Q: How does a nanobody grip a surface where greasy helical side chains lie among charged and polar ones? The target is a winged helix-turn-helix transcription repressor HrcA DNA-binding domain-containing protein from Haloarculaceae.

Target sequence: MSLSPHTVLVTLCDRYDATEEPVAPDTVADLCGESPADVIRVLRSLCGTEFVVETDDGYRPTITAREFLRLNVELEDVVAVDVVDG

Starting nanobody: QVQLQESGGGLVQAGGSLTLSCAVSGLISSIKILGWFRQAPGKEREFVAAIRASSGSTYYTDSVKGRFTISRDNAKNTVFLQMNSLKPEDTAVYYCAAFTEPFYSGYSENFDGIYWGQGTQVTVSS

A: It must cover nonpolar surface without burying unpartnered polar groups. All structures and outcomes here are computed predictions, not assay results. Numbering runs sequentially along each chain, not by an antibody scheme. Replacements are always in the binder, and each variant is compared with the baseline, the best design so far.

Q: What do F103→L and D112→P do together in CDR3?

A: F103 rests against target P5, H6, F51 and F68, with a backbone hydrogen bond to H6; D112 has no steady partner. The variant ranks lower. No reliable pose emerges, so the cause is unclear.

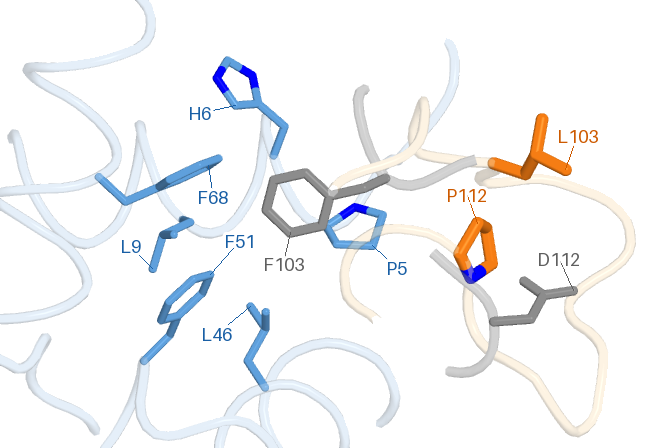
F103→L and D112→P overlaid on the baseline pose near target P5, H6 and F68, with old side chains gray, new ones orange and target residues blue. These views use one predicted model apiece and draw its polar contacts as dashes; the text counts only contacts that most of the models share.

Q: And F99→L with Y104→R, also in CDR3?

A: F99 touches target F51 and F68, while Y104 lies against H6 and hydrogen-bonds to N72. The pair underperforms in silico. Its placement is uncertain; losing aromatic surface may be the cost.

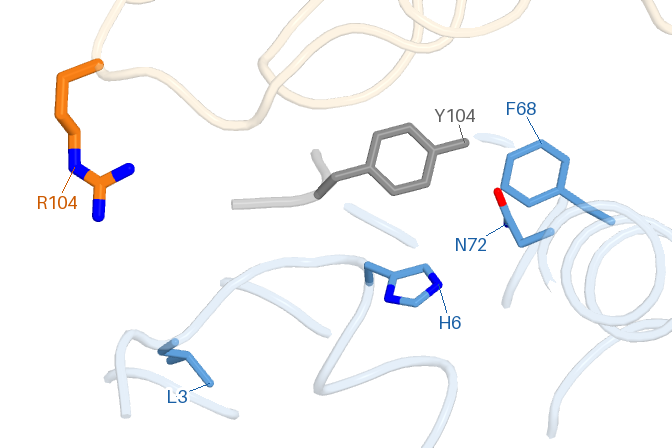
Y104→R overlaid on the baseline pose near target H6, F68 and N72.

Q: What about F103→Y with Y104→I?

A: Both original rings touch target H6. This combination is predicted to impair binding and has no dependable pose. An added hydroxyl in nonpolar surroundings or the missing ring at 104 could be responsible.

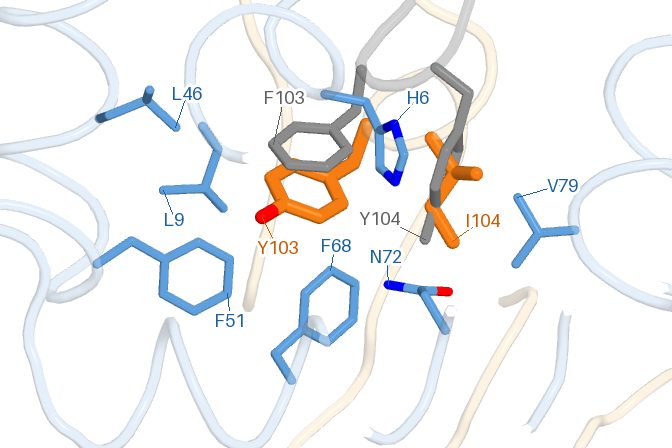
F103→Y and Y104→I near target H6, F68 and N72.

Q: How does S55→M fare in CDR2?

A: S55 only grazes target D82. Methionine ranks lower, with no trustworthy pose, and so faint a contact does not explain why.

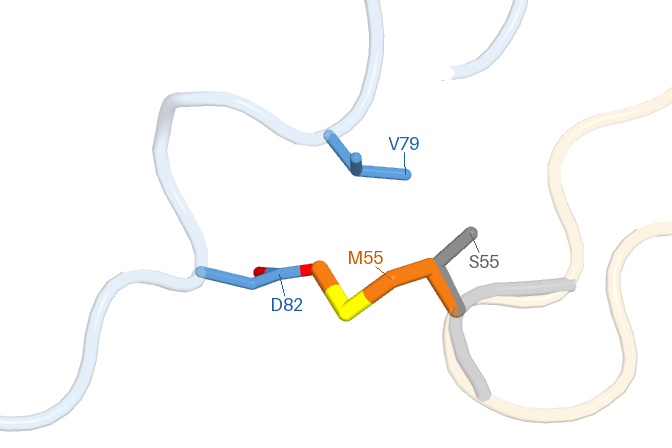
S55→M overlaid on the baseline pose near target V79 and D82.

Q: Suppose Y104→F comes with F111→D in CDR3?

A: Y104 hydrogen-bonds to target N72, and F111 covers target S45 and T49. The ranking is essentially unchanged, so the baseline stays. F104 still touches H6 and N72 without that bond, and D111 has no steady contact. New hydrogen bonds, from binder D112 to target S45 and binder R52 to the target L75 backbone, may compensate.

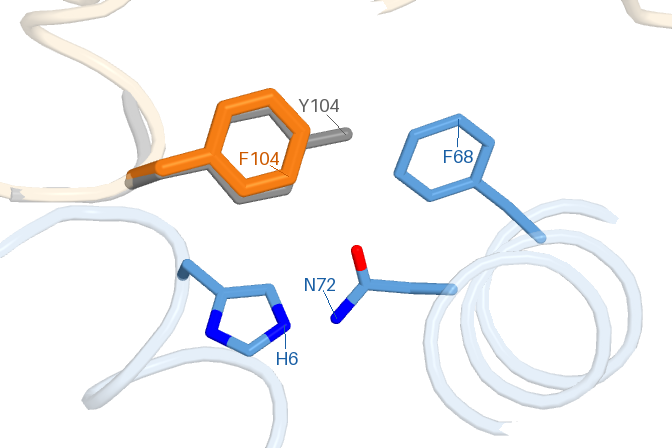
Y104→F near target H6, F68 and N72.

Q: And F111→D with Y107→S?

A: Y107, in CDR3, touches target L3 and V42 and hydrogen-bonds to R41 and the L3 backbone; F111 covers target S45 and T49. This variant ranks higher and becomes the baseline. S107 merely brushes target M1 and S2, D111 has no steady partner, and binder A50 leaves target L71. Binder D112 gains a hydrogen bond to target S45, but the contacts hardly explain the improvement.

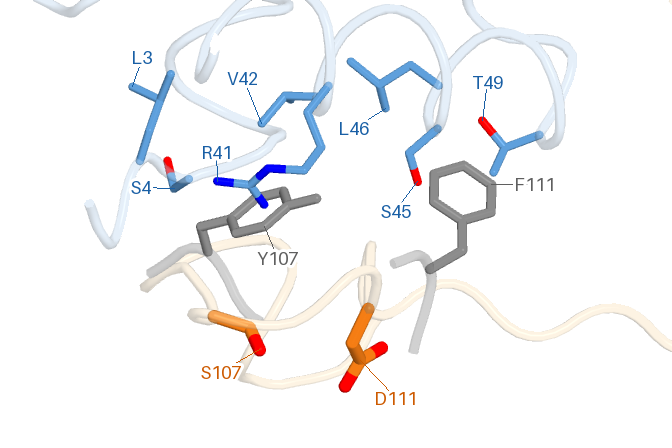
Y107→S and F111→D near target L3, R41, S45 and T49.

Q: What does F103→H do alone?

A: F103 now sits against target P5, H6 and F68. Histidine ranks far lower and yields no reliable pose. Its polar ring probably suits this greasy patch poorly.

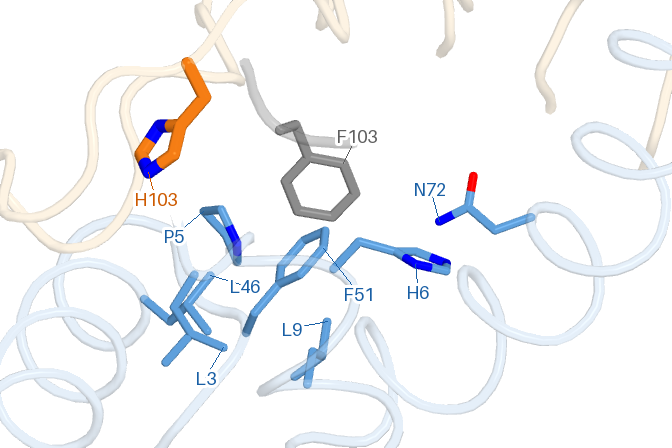
F103→H overlaid on the baseline pose near target P5, H6 and L9.

Q: And D112→P alone?

A: D112 hydrogen-bonds to target S45. Proline outperforms it in silico and is carried forward. P112 nestles against target S45 and T49, and binder R45 gains a salt bridge to target E50. Proline may stiffen the loop while supplying a compact nonpolar contact.

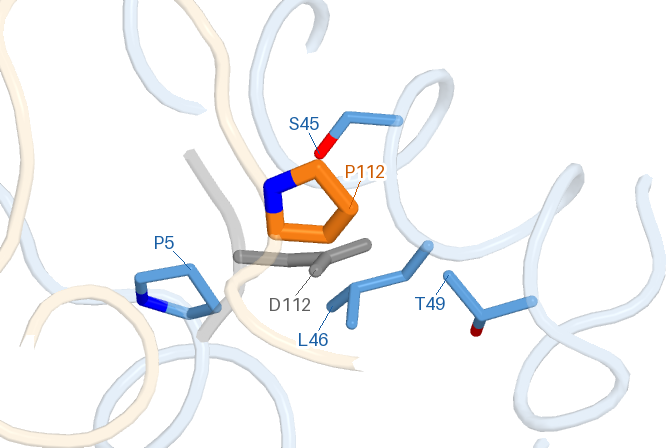
D112→P near target S45, L46 and T49.

Q: What about I33→D in CDR1 with R52→K in CDR2?

A: I33 skims target F68 and E74, and R52 leans on target V78. The pair is predicted to impair binding severely. No pose is dependable, though a carboxylate near E74 could be repelled.

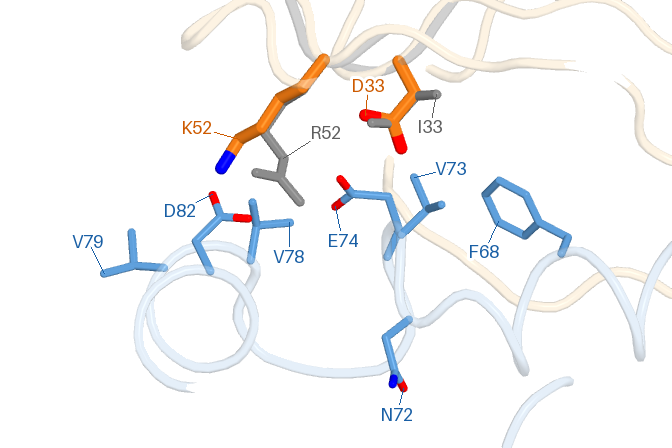
I33→D and R52→K overlaid on the baseline pose near target F68, E74 and V78.

Q: How does F103→H fare on this baseline?

A: Here F103 contacts target P5, H6 and L9. The variant again ranks far lower, without a credible pose, consistent with a dislike of polarity here.

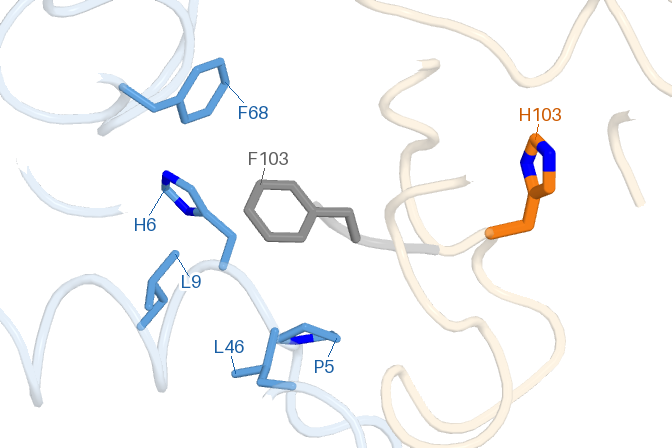
F103→H overlaid on the baseline pose near target P5, H6 and L9.

Q: And Y104→H with I114→F in CDR3?

A: Y104 touches target H6, and I114 touches target T49 and F51. Together they underperform badly in silico. H104 hydrogen-bonds to target S4 and N72, and F114 keeps isoleucine's partners, but binder P112 loses its contacts and binder R45 its salt bridge. The bulkier residue at 114 may displace them.

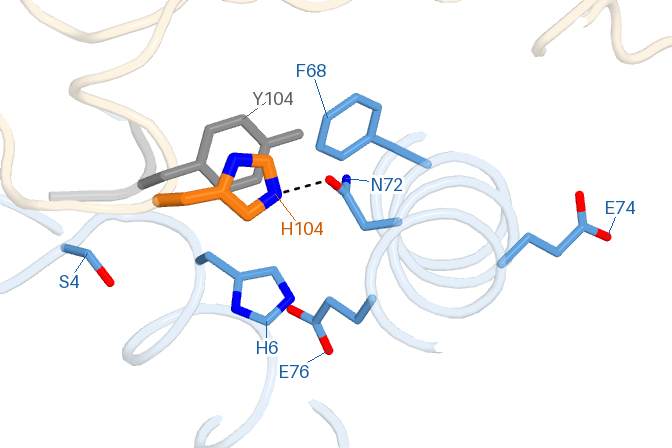
Y104→H near target S4, H6 and N72.

Q: What happens with F103→I?

A: F103 meets target P5, H6 and L9 and pairs with the H6 backbone. Isoleucine ranks far lower, with no reliable pose. Being nonpolar is apparently insufficient; branching next to the backbone may fit poorly.

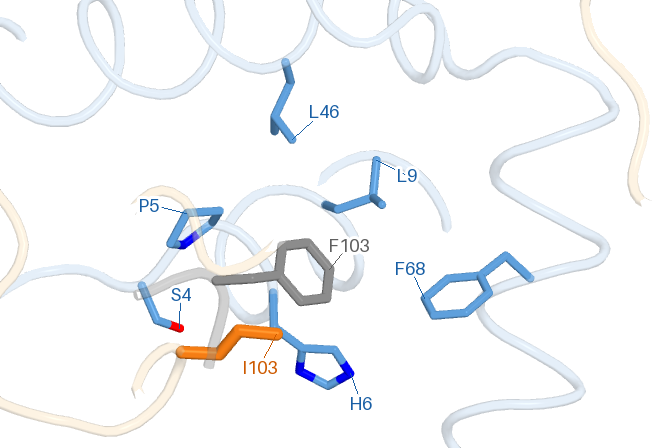
F103→I near target P5, H6, L9 and F68.

Q: And Y59→F in CDR2 with S105→T in CDR3?

A: Y59 grazes target L71, and S105 grazes target S2 and S4. Predicted binding holds about level, and neither is kept. F59 settles against target L71 and L75, binder R52 also reaches L75, and T105 stays peripheral. The tyrosine hydroxyl seems dispensable.

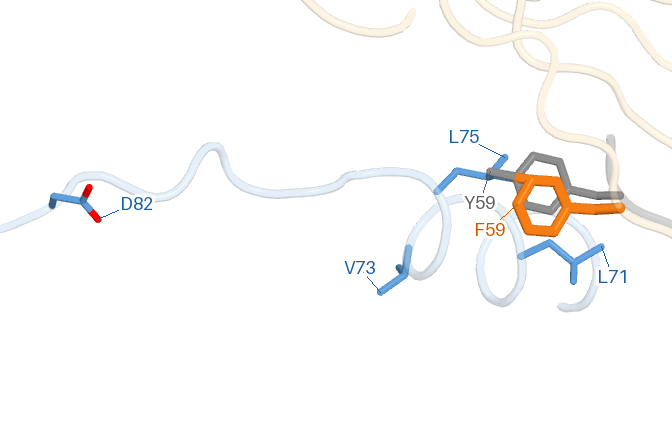
Y59→F near target L71 and L75.

Q: What about F103→L with N110→G in CDR3?

A: F103 touches target P5, H6 and L9, and N110 touches target R41. The variant ranks far higher and becomes the baseline. L103 contacts target P5, H6 and F68 and retains the backbone bond, while G110 brushes target S45. Binder I33, S57 and Y104 gain contacts with target L71, V78 and F68, respectively. Leucine's fit and glycine's flexibility may let the loop seat better, but neither earns the credit alone.

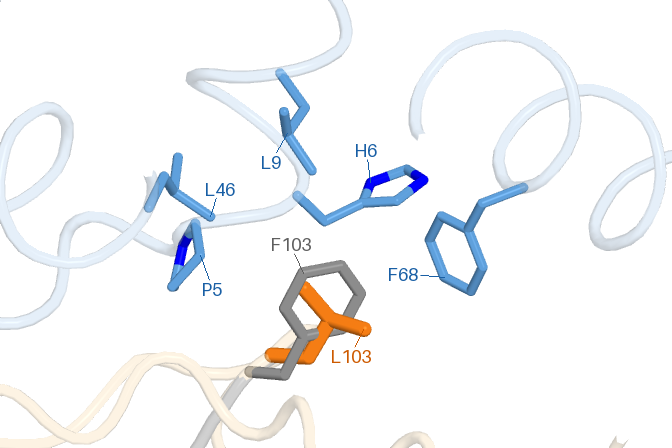
F103→L near target P5, H6, L9 and F68.

Q: And T58→K in CDR2 with L103→M?

A: T58 skims target L75, and L103 touches target P5, H6 and F68. The ranking barely moves, so the baseline stands. M103 additionally reaches target L9 and F51, K58 stays marginal, and binder S57 leaves target V78. A flexible nonpolar chain appears acceptable at 103.

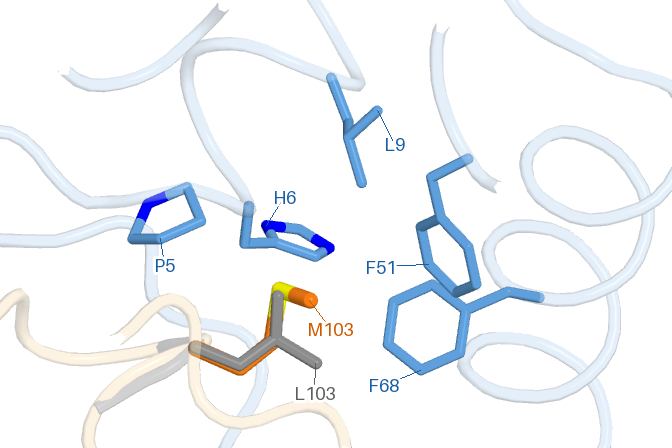
L103→M near target P5, H6, L9, F51 and F68.

Q: How do S105→F and S107→F fare?

A: S105 grazes target S2 and S4; S107 has no steady partner. The pair underperforms sharply in silico. F105 finds no lasting contact, while F107 lands on target P5, S45, L46 and T49. Binder P112 loses target S45 and binder S57 loses target V78, suggesting that the added bulk disturbs the fit.

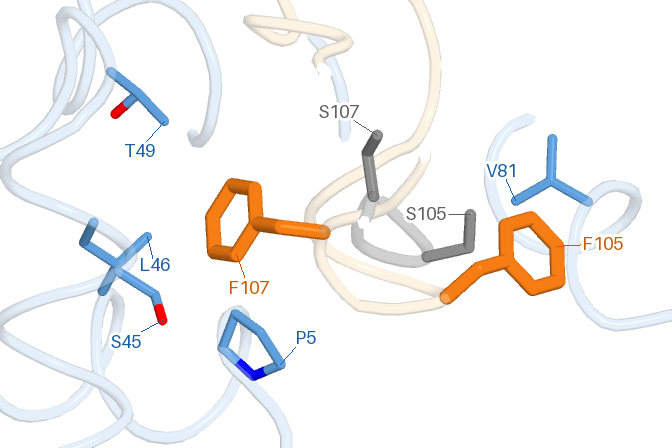
S105→F and S107→F near target P5, S45 and T49, with the old binder overlaid on the new pose.

Q: And R52→Y with G110→N?

A: R52 lies along target L75 and hydrogen-bonds to its backbone, while G110 brushes target S45. This ranks far lower. The pose changes: Y52 meets target T49 and E50 and bonds to the V78 backbone, and N110 has no steady contact. Losing arginine's anchor or glycine's freedom could explain it.

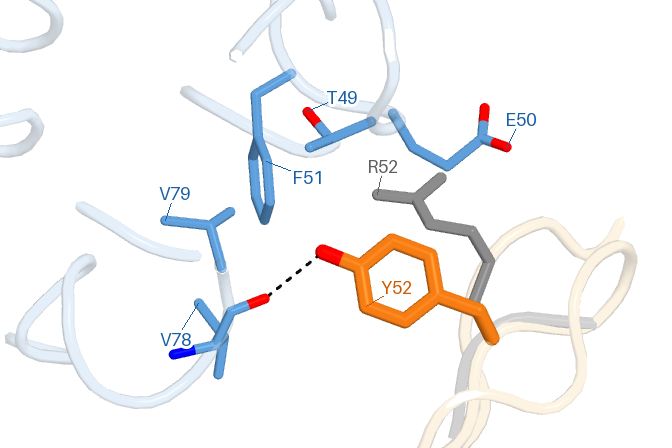
R52→Y near target T49, E50 and V78, with the old binder overlaid on the new pose.

Q: What does S105→W do?

A: S105 has only glancing contact with target S2 and S4. Tryptophan is predicted to impair binding greatly and leaves the pose uncertain. There is probably too little room for a large ring.

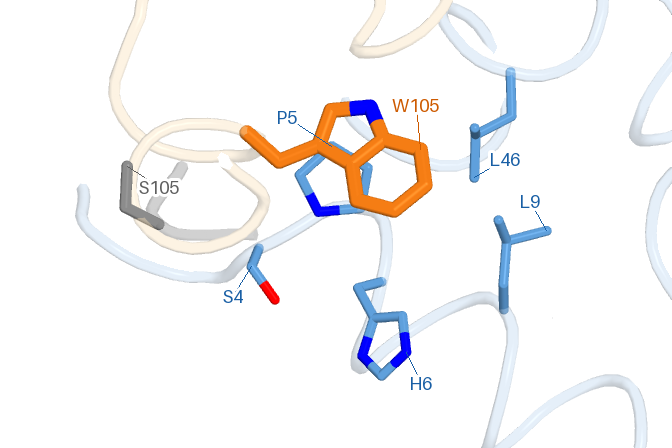
S105→W overlaid on the baseline pose near target S4, P5 and H6.

Q: And S57→E in CDR2 with L103→F?

A: S57 touches target V78, and L103 touches target P5, H6 and F68. The variant ranks far lower. F103 keeps those partners and adds target L9, but E57 only skims target L75. Binder I33, F47 and Y104 lose target L71, E67 and F68, respectively. Either a charge beside nonpolar residues or the larger ring may unseat the binder.

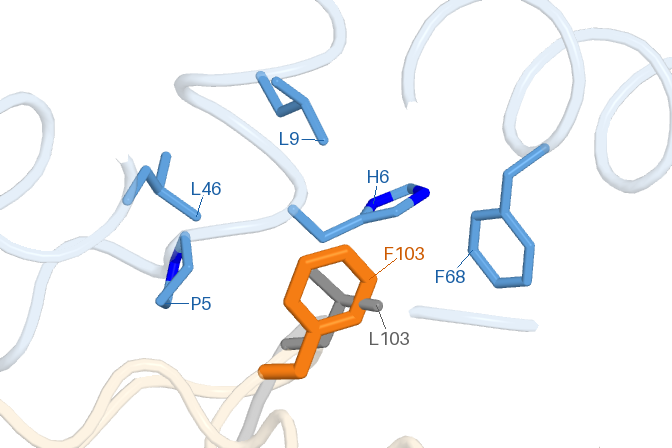
L103→F near target P5, H6, L9 and F68.

Q: Which design is best overall?

A: The one carrying F103→L, Y107→S, N110→G, F111→D and D112→P. It ranks far higher than the start, with a confidently predicted interface.

Its sequence: QVQLQESGGGLVQAGGSLTLSCAVSGLISSIKILGWFRQAPGKEREFVAAIRASSGSTYYTDSVKGRFTISRDNAKNTVFLQMNSLKPEDTAVYYCAAFTEPLYSGSSEGDPGIYWGQGTQVTVSS

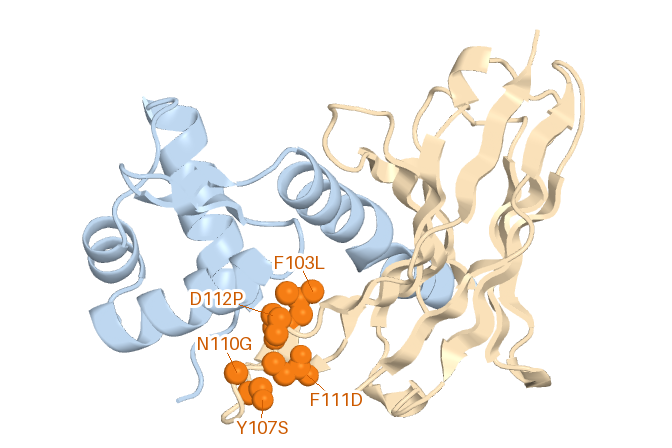
The final complex, with the target pale blue, the binder pale orange and side chains that differ from the start as orange spheres.

Q: What does this target want from a binder?

A: The predictions favor leucine or methionine at binder 103, against target P5, H6 and F68, with a backbone bond to H6. Binder F99 and an aromatic residue at 104 cover target F68 alongside it, while P112 and I114 cover target T49. Small residues at binder 105, 107 and 110 accompany the best ranking.

Binder I33, F47 and Y59 offer nonpolar surface to target L71, and R52 bonds to the target L75 backbone. In the framework, F37 and W116 meet target T64, while E44 and R45 form salt bridges with target R60 and E50, though no variant replaces these.

The predictions disfavor histidine or isoleucine at binder 103, methionine at 55 and large rings at 105. Acidic residues at 33 or 57 and phenylalanine at 107 or 114 also look risky, although each appears only alongside another replacement.